# Editing a minibinder against a DUF4178 protein

The target is a DUF4178 domain-containing protein from Bacillales.

Target sequence: MGTLTITRFNGVEKFRLSESKAYCTYKHEEDGSKRIMMWFEAETDEEPMMTVPDTEGLHMNPNAEITIYLDELDLNHFGVRRYEIEAGYDHEQDNWDARLYYFEHQDVDRNVLMLEYKGQGVFGFQWKGSTTDICYYDGSKPDAILEVEGEFLLEEYEQW

Starting binder: MTTRELYDRVLAEYRALLDFVRDNPDIMRRNPQIRHQSLRDIPEYEKSLAKLAAAIAEEEARR

Folding the sequences together gives this model.
Amino acid sequence: MGTLTITRFNGVEKFRLSESKAYCTYKHEEDGSKRIMMWFEAETDEEPMMTVPDTEGLHMNPNAEITIYLDELDLNHFGVRRYEIEAGYDHEQDNWDARLYYFEHQDVDRNVLMLEYKGQGVFGFQWKGSTTDICYYDGSKPDAILEVEGEFLLEEYEQW
Amino acid sequence: MTTRELYDRVLAEYRALLDFVRDNPDIMRRNPQIRHQSLRDIPEYEKSLAKLAAAIAEEEARR
């Protein structure tokens, strides 16, 4: 039972997670080196648990994702880890490391991600970040707070 | 932002994504995350455009 929550200036939009998956692969850097890239994707149910007046009747089923980079992955000694990602778009890698999709894709900044490996390919997952309001991209309203929490299942991939 | 303005913004992003996928086969082959995200994002944009178009039609009918 996971949730995606968008706390906006005018209330809370909340969705139940329909899929919560983790992926792992190697990212090939421009200098020929490799890094472990792990990303977490959250998708939500079609119907919201909560909406606000300006999206009532016109809501989306959002998704969100966040990416971390590791030197090594040892699940037996993973434990509990905290990651900070200041900017959702990584200009040096030309990649979104944290983003939200509601009506369109948008960066999520000032991210804190807490992960706990629970065994059997399952991660406990708590993510909080900040993004532009989903209806007011001009900055006329305060930033919204994104929170995603749940249990994410690691898919066994070497490459896509 | 008006519903029409949001629609136009989403449509521009959708078209840019379709162009990106068409024009960058090497990136799609070499980066499984970008490939996965791009192929998932296309139907999501189409869904958004359909909902926004319906909302625009409802707003215009109320005028």
């Amino acid at each position: 039972m996971g949730t995606l929550t968008i706390t906006r200036f005018n209330g809370v939009e909340k969705f139940r997670l329909s899929e919560s998956k983790a992926y792992c692969t190697y990212k090939h850097e421009e200098d020929g080196s490799k890094r472990i890239m792990m990303w977490f994707e959250a998708e939500t149910d079609e119907e919201p648990m909560m909406t606000v007046p300006d999206t009532e009747g016109l809501h989306m089923n959002p998704n969100a994702e966040i990416t971390i980079y590791l030197d090594e992955l040892d699940l037996n000694h993973f434990g509990v880890r905290r990651y900070e990602i200041e900017a959702g778009y990584d200009h040096e890698q030309d990649n979104w490391d944290a983003r939200l999709y509601y009506f369109e894709h948008q960066d999520v900044d000032r991210n804190v991600l807490m992960l706990e490996y629970k065994g059997q390919g399952v991660f406990g997952f708590q993510w909080k970040g900040s993004t532009t309001d989903i209806c007011y991209y001009d900055g006329s309203k305060p930033d919204a707070i994104l929170e995603v929490e749940g249990e994410f299942l690691l898919e066994e991939y070497e490459q896509w | 932002m008006t519903t029409r303005e949001l629609y136009d913004r989403v449509l521009a992003e959708y078209r840019a994504l379709l162009d990106f996928v068409r024009d960058n086969p090497d990136i799609m082959r070499r980066n499984p995350q970008i490939r996965h995200q791009s192929l998932r994002d296309i139907p999501e944009y189409e869904k958004s455009l359909a909902k926004l178009a319906a909302a625009i039609a409802e707003e215009e009918a109320r005028r």

Every structure and binding outcome here is a computed prediction, not a measurement.

1. Q33I edits the binder's third helix, where Gln33 rests against target Met37 and Trp39 and hydrogen-bonds to Thr67. Does this variant gain or lose affinity relative to the starting design? Prediction: neither, so the starting design remains the incumbent. Ile33 keeps only the Met37 contact. Elsewhere, binder Met1 meets target Cys135, which may help offset the losses.

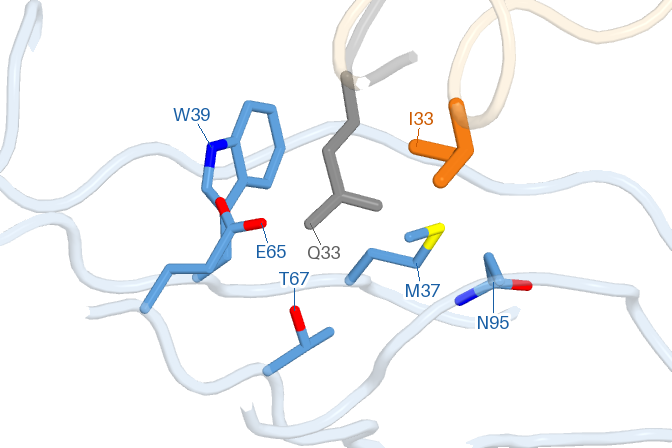
Q33I, with the old side chain in gray, the new one in orange, and target Met37, Trp39 and Thr67 in blue. Dashes in these pictures mark polar contacts in a single prediction; the text follows the consensus of the predictions, so the two can differ.

2. Q37R replaces binder Gln37, which hydrogen-bonds to target Glu65 and touches Arg99. Is binding weaker or stronger? Prediction: stronger, and this variant becomes the incumbent. Arg37 forms a salt bridge with target Glu65 and hydrogen-bonds to Asn95 and the Trp96 backbone, while binder Gln33 also gains a bond to Asn95. These gains probably outweigh the repulsion from nearby target Arg99.

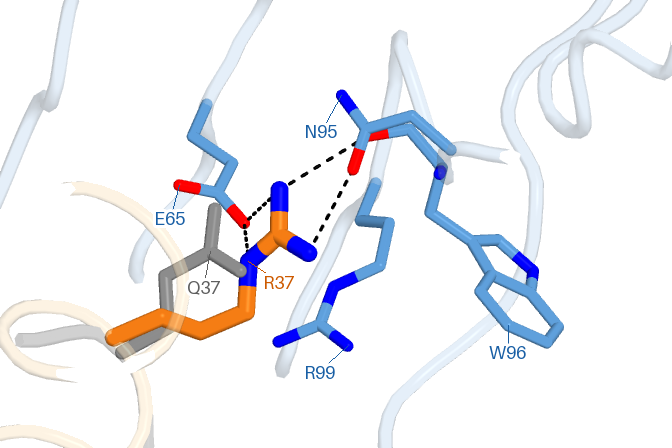
Q37R beside target Glu65, Asn95, Trp96 and Arg99.

3. H36R changes the neighboring binder residue, His36, which lies against target Tyr23 and hydrogen-bonds to it and to Glu41. Briefly, what does this do to binding? Prediction: it improves it, so the incumbent now carries H36R+Q37R. Arg36 preserves the Tyr23 interactions and makes a salt bridge with Glu41. Arginine's dependable positive charge likely suits that carboxylate better than a mostly neutral histidine.

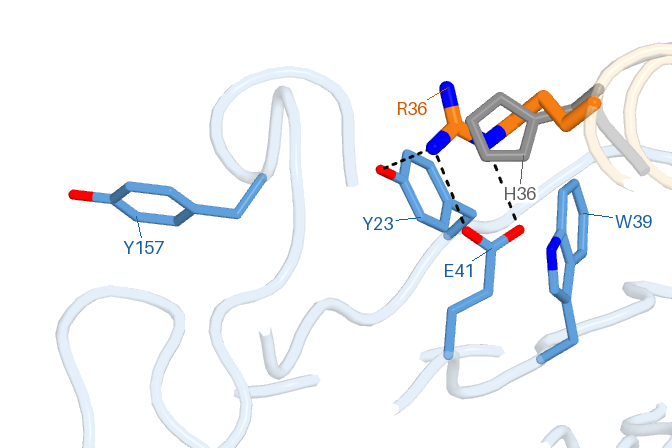
H36R beside target Tyr23, Trp39 and Glu41.

4. Q33E puts an acid in place of binder Gln33, which now touches target Met37 and Trp39 and hydrogen-bonds to Glu65, Thr67 and Asn95. Is this a downgrade from the incumbent? Prediction: yes, a large one. Glu33 retains only the Met37 contact. Glutamate has glutamine's shape but lacks its hydrogen-bond donor, and its charge is probably unwelcome near target Glu65.

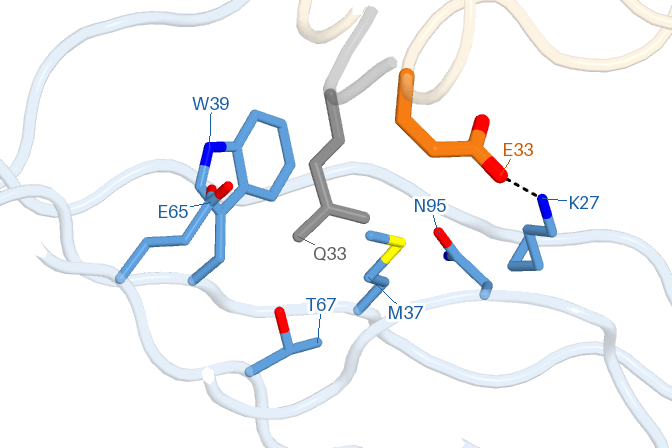
Q33E among target Met37, Trp39, Glu65, Thr67 and Asn95.

5. Q33L trades the same glutamine, with its mix of polar and nonpolar contacts, for leucine. Would the binder bind better or worse? Prediction: worse. Leu33 touches target Met37 and Trp160 but gives up Trp39 and the hydrogen bonds. Hydrophobic contact seems a poor substitute for what the amide provides.

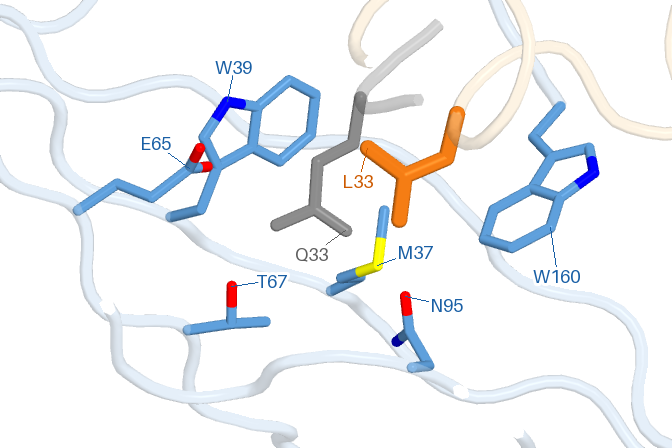
Q33L with target Met37, Trp39, Thr67 and Trp160.

6. Q33W puts a large aromatic group where binder Gln33 meets target Met37, Trp39 and their polar neighbors. True or false: binding changes very little. Prediction: false; binding deteriorates. Trp33 holds on to Met37 and Trp39 and reaches target Lys27, but makes none of glutamine's hydrogen bonds. The added surface apparently cannot repay that loss.

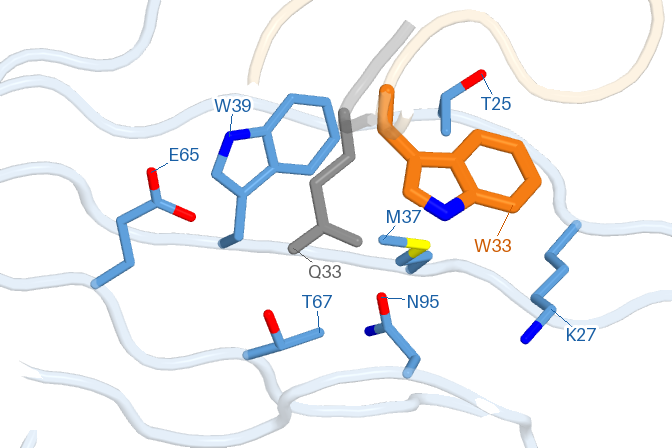
Q33W with target Lys27, Met37, Trp39 and Thr67.

7. R36L replaces binder Arg36, which pairs with target Glu41 and both leans on and hydrogen-bonds to Tyr23. Does this variant gain or lose affinity against the incumbent? Prediction: it loses affinity. Leu36 still touches Tyr23 and adds target Tyr157, but the salt bridge and hydrogen bond disappear. Together with the histidine comparison, this suggests that charge matters here.

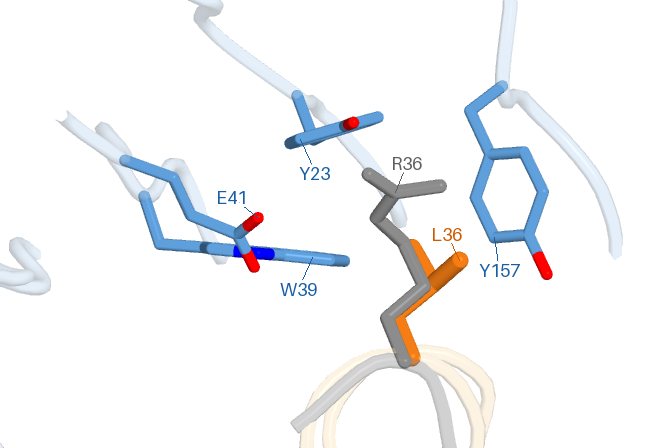
R36L beside target Tyr23, Glu41 and Tyr157.

8. Q33F puts phenylalanine in place of binder Gln33, the hydrogen-bond partner of target Glu65, Thr67 and Asn95. Weaker or stronger? Prediction: weaker. Phe33 sits against target Met37, Trp39 and Asn95, and binder Arg40 gains a salt bridge to target Glu43. Even so, the missing amide bonds probably cost more.

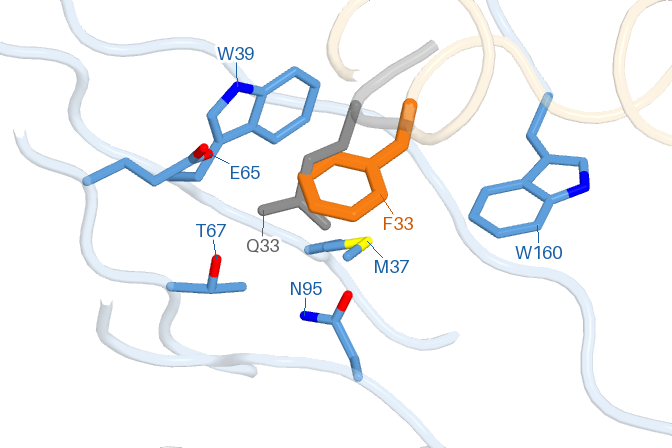
Q33F among target Met37, Trp39, Thr67 and Asn95.

9. R40S shortens binder Arg40, a third-helix residue that forms salt bridges with target Glu41 and Glu65 and touches Glu43 and Asn63. In short, what is the effect on binding? Prediction: it impairs it. Ser40 has no lasting contact with the target. Small and neutral, it presumably can neither reach nor complement these acidic strands.

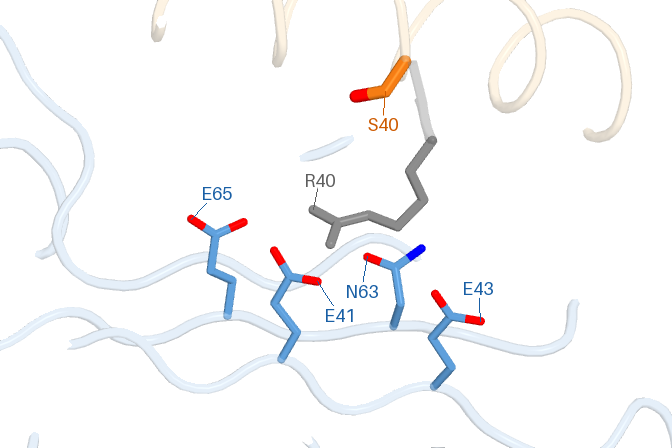
R40S with target Glu41, Glu43, Asn63 and Glu65.

10. S48F enlarges binder Ser48, farther along that helix, which touches target Met60 and Phe103 and hydrogen-bonds to Tyr101 and the Phe103 backbone. Should this variant count as a downgrade? Prediction: yes. Phe48 still meets Met60 and Phe103, but the hydrogen bonds go, and binder Leu6 and Val10 lose contact with Phe103. The ring may crowd a spot better suited to a small hydroxyl group.

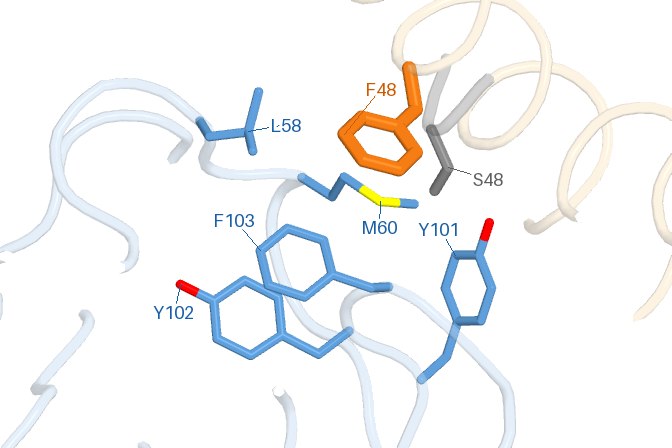
S48F among target Met60, Tyr101 and Phe103.

11. L6Y edits the binder's first helix, where Leu6 nestles against target Phe103 and Tyr137. Would binding be better or worse? Prediction: far worse. The variant cannot be placed reliably on the target, so there are no new contacts to explain the result. Tyrosine may be too bulky here, but that is a guess.

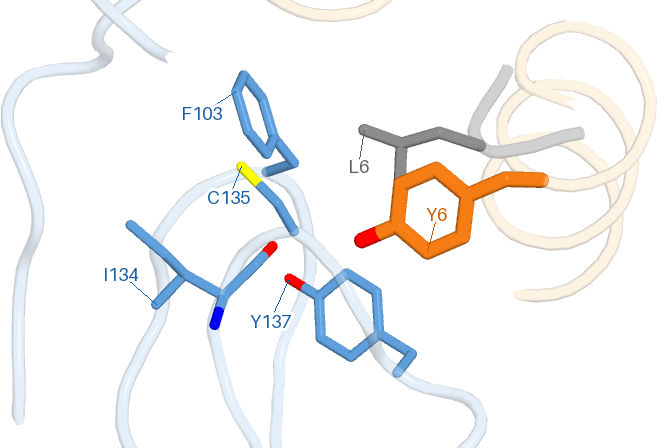
L6Y, with the variant laid onto the earlier design's pose, near target Phe103, Ile134, Cys135 and Tyr137.

12. R37A trims binder Arg37, which engages target Glu65, Asn95 and the Trp96 backbone while lying beside Arg99. True or false: this makes little difference to binding. Prediction: false; binding deteriorates. Ala37 only grazes Arg99, and binder Gln33 loses its bonds to target Glu65 and Thr67. Arginine may therefore support its neighbor as well as making its own contacts.

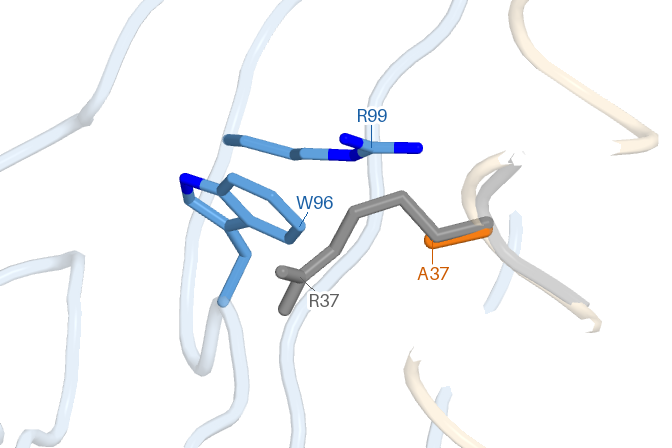
R37A, with the old binder laid onto the new pose, near target Trp96 and Arg99.

13. R40N substitutes a short amide for binder Arg40, which bridges target Glu41 and Glu65. Is affinity gained or lost relative to the incumbent? Prediction: it is lost. Like serine, Asn40 finds no stable partner on the target. Other contacts are unchanged, which points to arginine's own reach and charge as the likely missing ingredients.

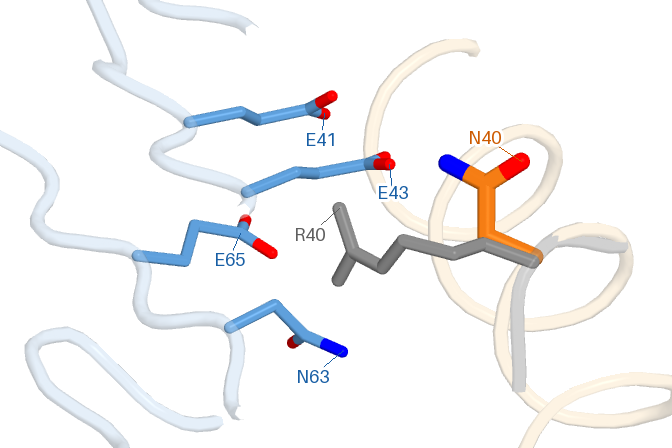
R40N with target Glu41, Glu43, Asn63 and Glu65.

14. R37Y puts tyrosine in place of binder Arg37, the partner of target Glu65, Asn95 and Trp96. Is this binder weaker or stronger? Prediction: much weaker. Tyr37 lies against target Glu65 and Arg99 without arginine's salt bridge or hydrogen bonds, and binder Gln33 loses its bond to Glu65. Covering that carboxylate without pairing with it may explain why tyrosine fares worse than alanine.

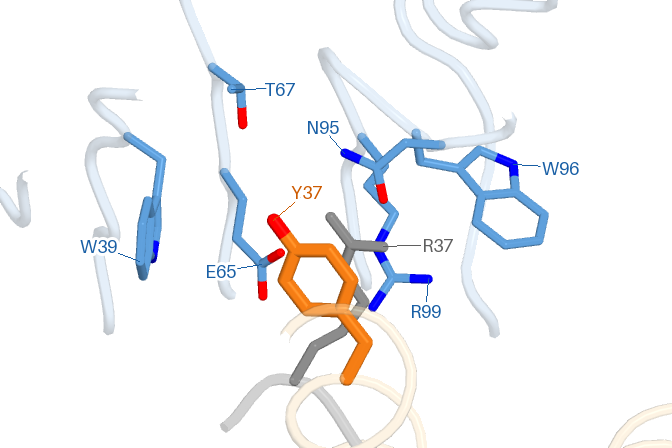
R37Y beside target Glu65, Asn95, Trp96 and Arg99.

15. L6I swaps binder Leu6, which contacts target Phe103 and Tyr137, for its isomer. Briefly, how does binding respond? Prediction: no real effect, and the incumbent keeps leucine. Ile6 stays against Phe103 but loses Tyr137, suggesting that an aliphatic side chain of this size is enough.

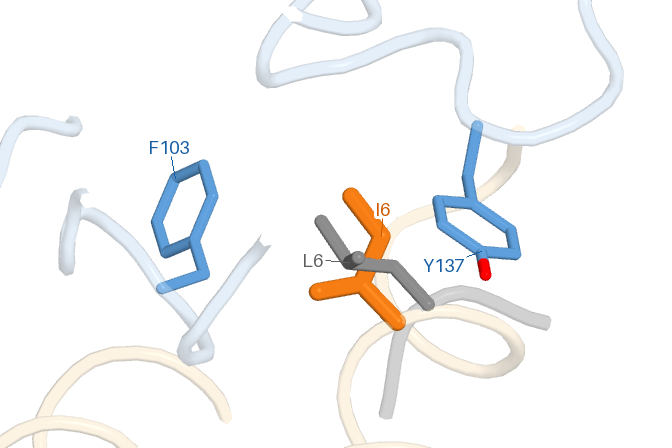
L6I beside target Phe103 and Tyr137.

16. E44Y replaces binder Glu44, a third-helix residue that touches target Tyr101 and makes a backbone hydrogen bond with it. Is this variant a downgrade from the incumbent? Prediction: no, a large upgrade, and it becomes the incumbent. Tyr44 fits against target Met60, Asn61, Asn63, Tyr101 and Phe103, hydrogen-bonding to the backbones of Asn61 and Tyr101. Binder Asp41 also gains a bond to Tyr101. The ring likely fills space that glutamate leaves unused, while still allowing polar contacts.

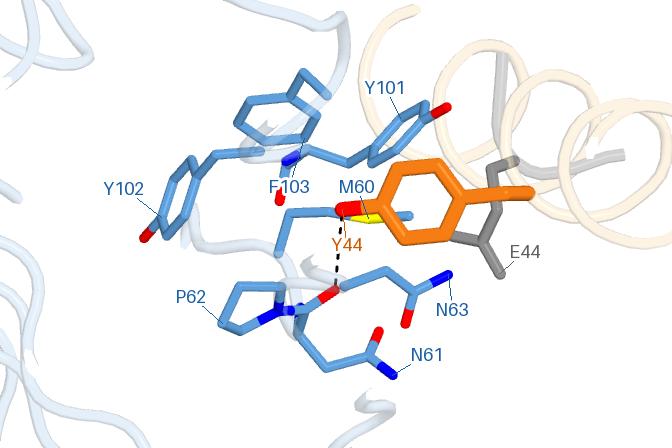
E44Y among target Met60, Asn61, Asn63, Tyr101 and Phe103.

17. Q33I is now made in the new incumbent, where binder Gln33 touches target Met37 and Trp39 and hydrogen-bonds to Thr67 and Asn95. Would this variant bind better or worse? Prediction: worse. Ile33 keeps the nonpolar contacts but loses the hydrogen bonds, and binder Lys47 loses its salt bridge to target Glu46. The same edit is neutral in the starting design, perhaps because glutamine there has no Asn95 bond to give up.

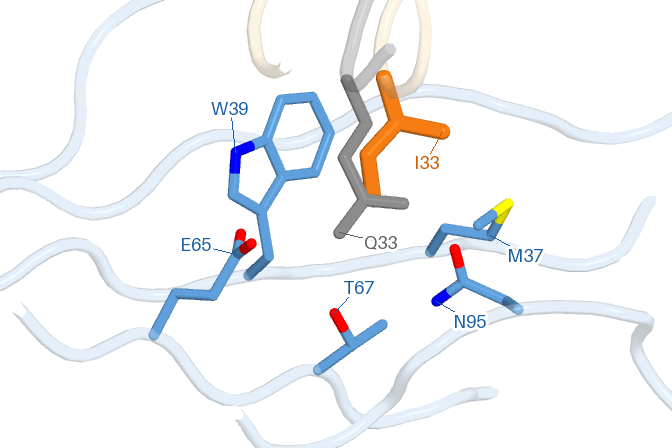
Q33I with target Met37, Trp39, Thr67 and Asn95.

The best design carries H36R+Q37R+E44Y. It is predicted to bind far better than the starting binder, and its interface is modelled with confidence.

Final binder: MTTRELYDRVLAEYRALLDFVRDNPDIMRRNPQIRRRSLRDIPYYEKSLAKLAAAIAEEEARR

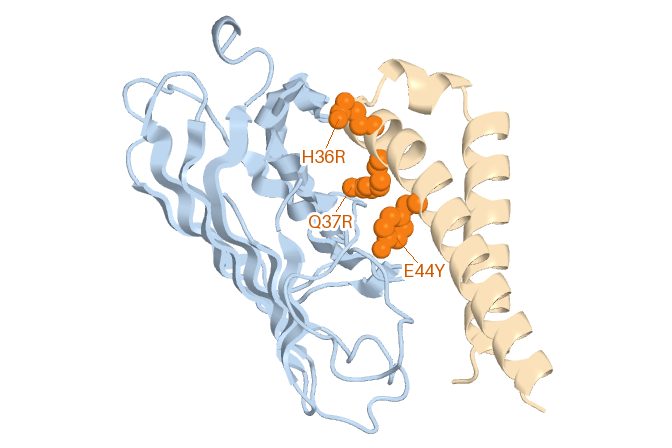
The whole final complex, with the target in pale blue, the binder in pale orange, and binder Arg36, Arg37 and Tyr44 as orange spheres.

The predictions favor a binder whose third helix matches two kinds of target surface. Facing the acidic strands, they favor long, positive side chains: binder Arg36 for target Glu41, Arg37 for Glu65, and Arg40 for both. Beside these, binder position 33 is best left as glutamine, which can lie against target Met37 and Trp39 while hydrogen-bonding to Thr67 and Asn95.

Facing target Met60, Tyr101 and Phe103, the predictions favor tyrosine at binder position 44, the largest single gain, and a small hydrogen-bonding serine at 48. The binder's first helix contributes leucine or isoleucine at position 6, set against target Phe103.

The choices to avoid in the binder are neutral replacements for those arginines, especially tyrosine at 37, an acid or a hydrophobic side chain at 33, and bulky rings at 6 or 48. An aromatic ring appears to pay off where it adds contact and keeps hydrogen bonding, and to hurt where it displaces polar bonds already in place.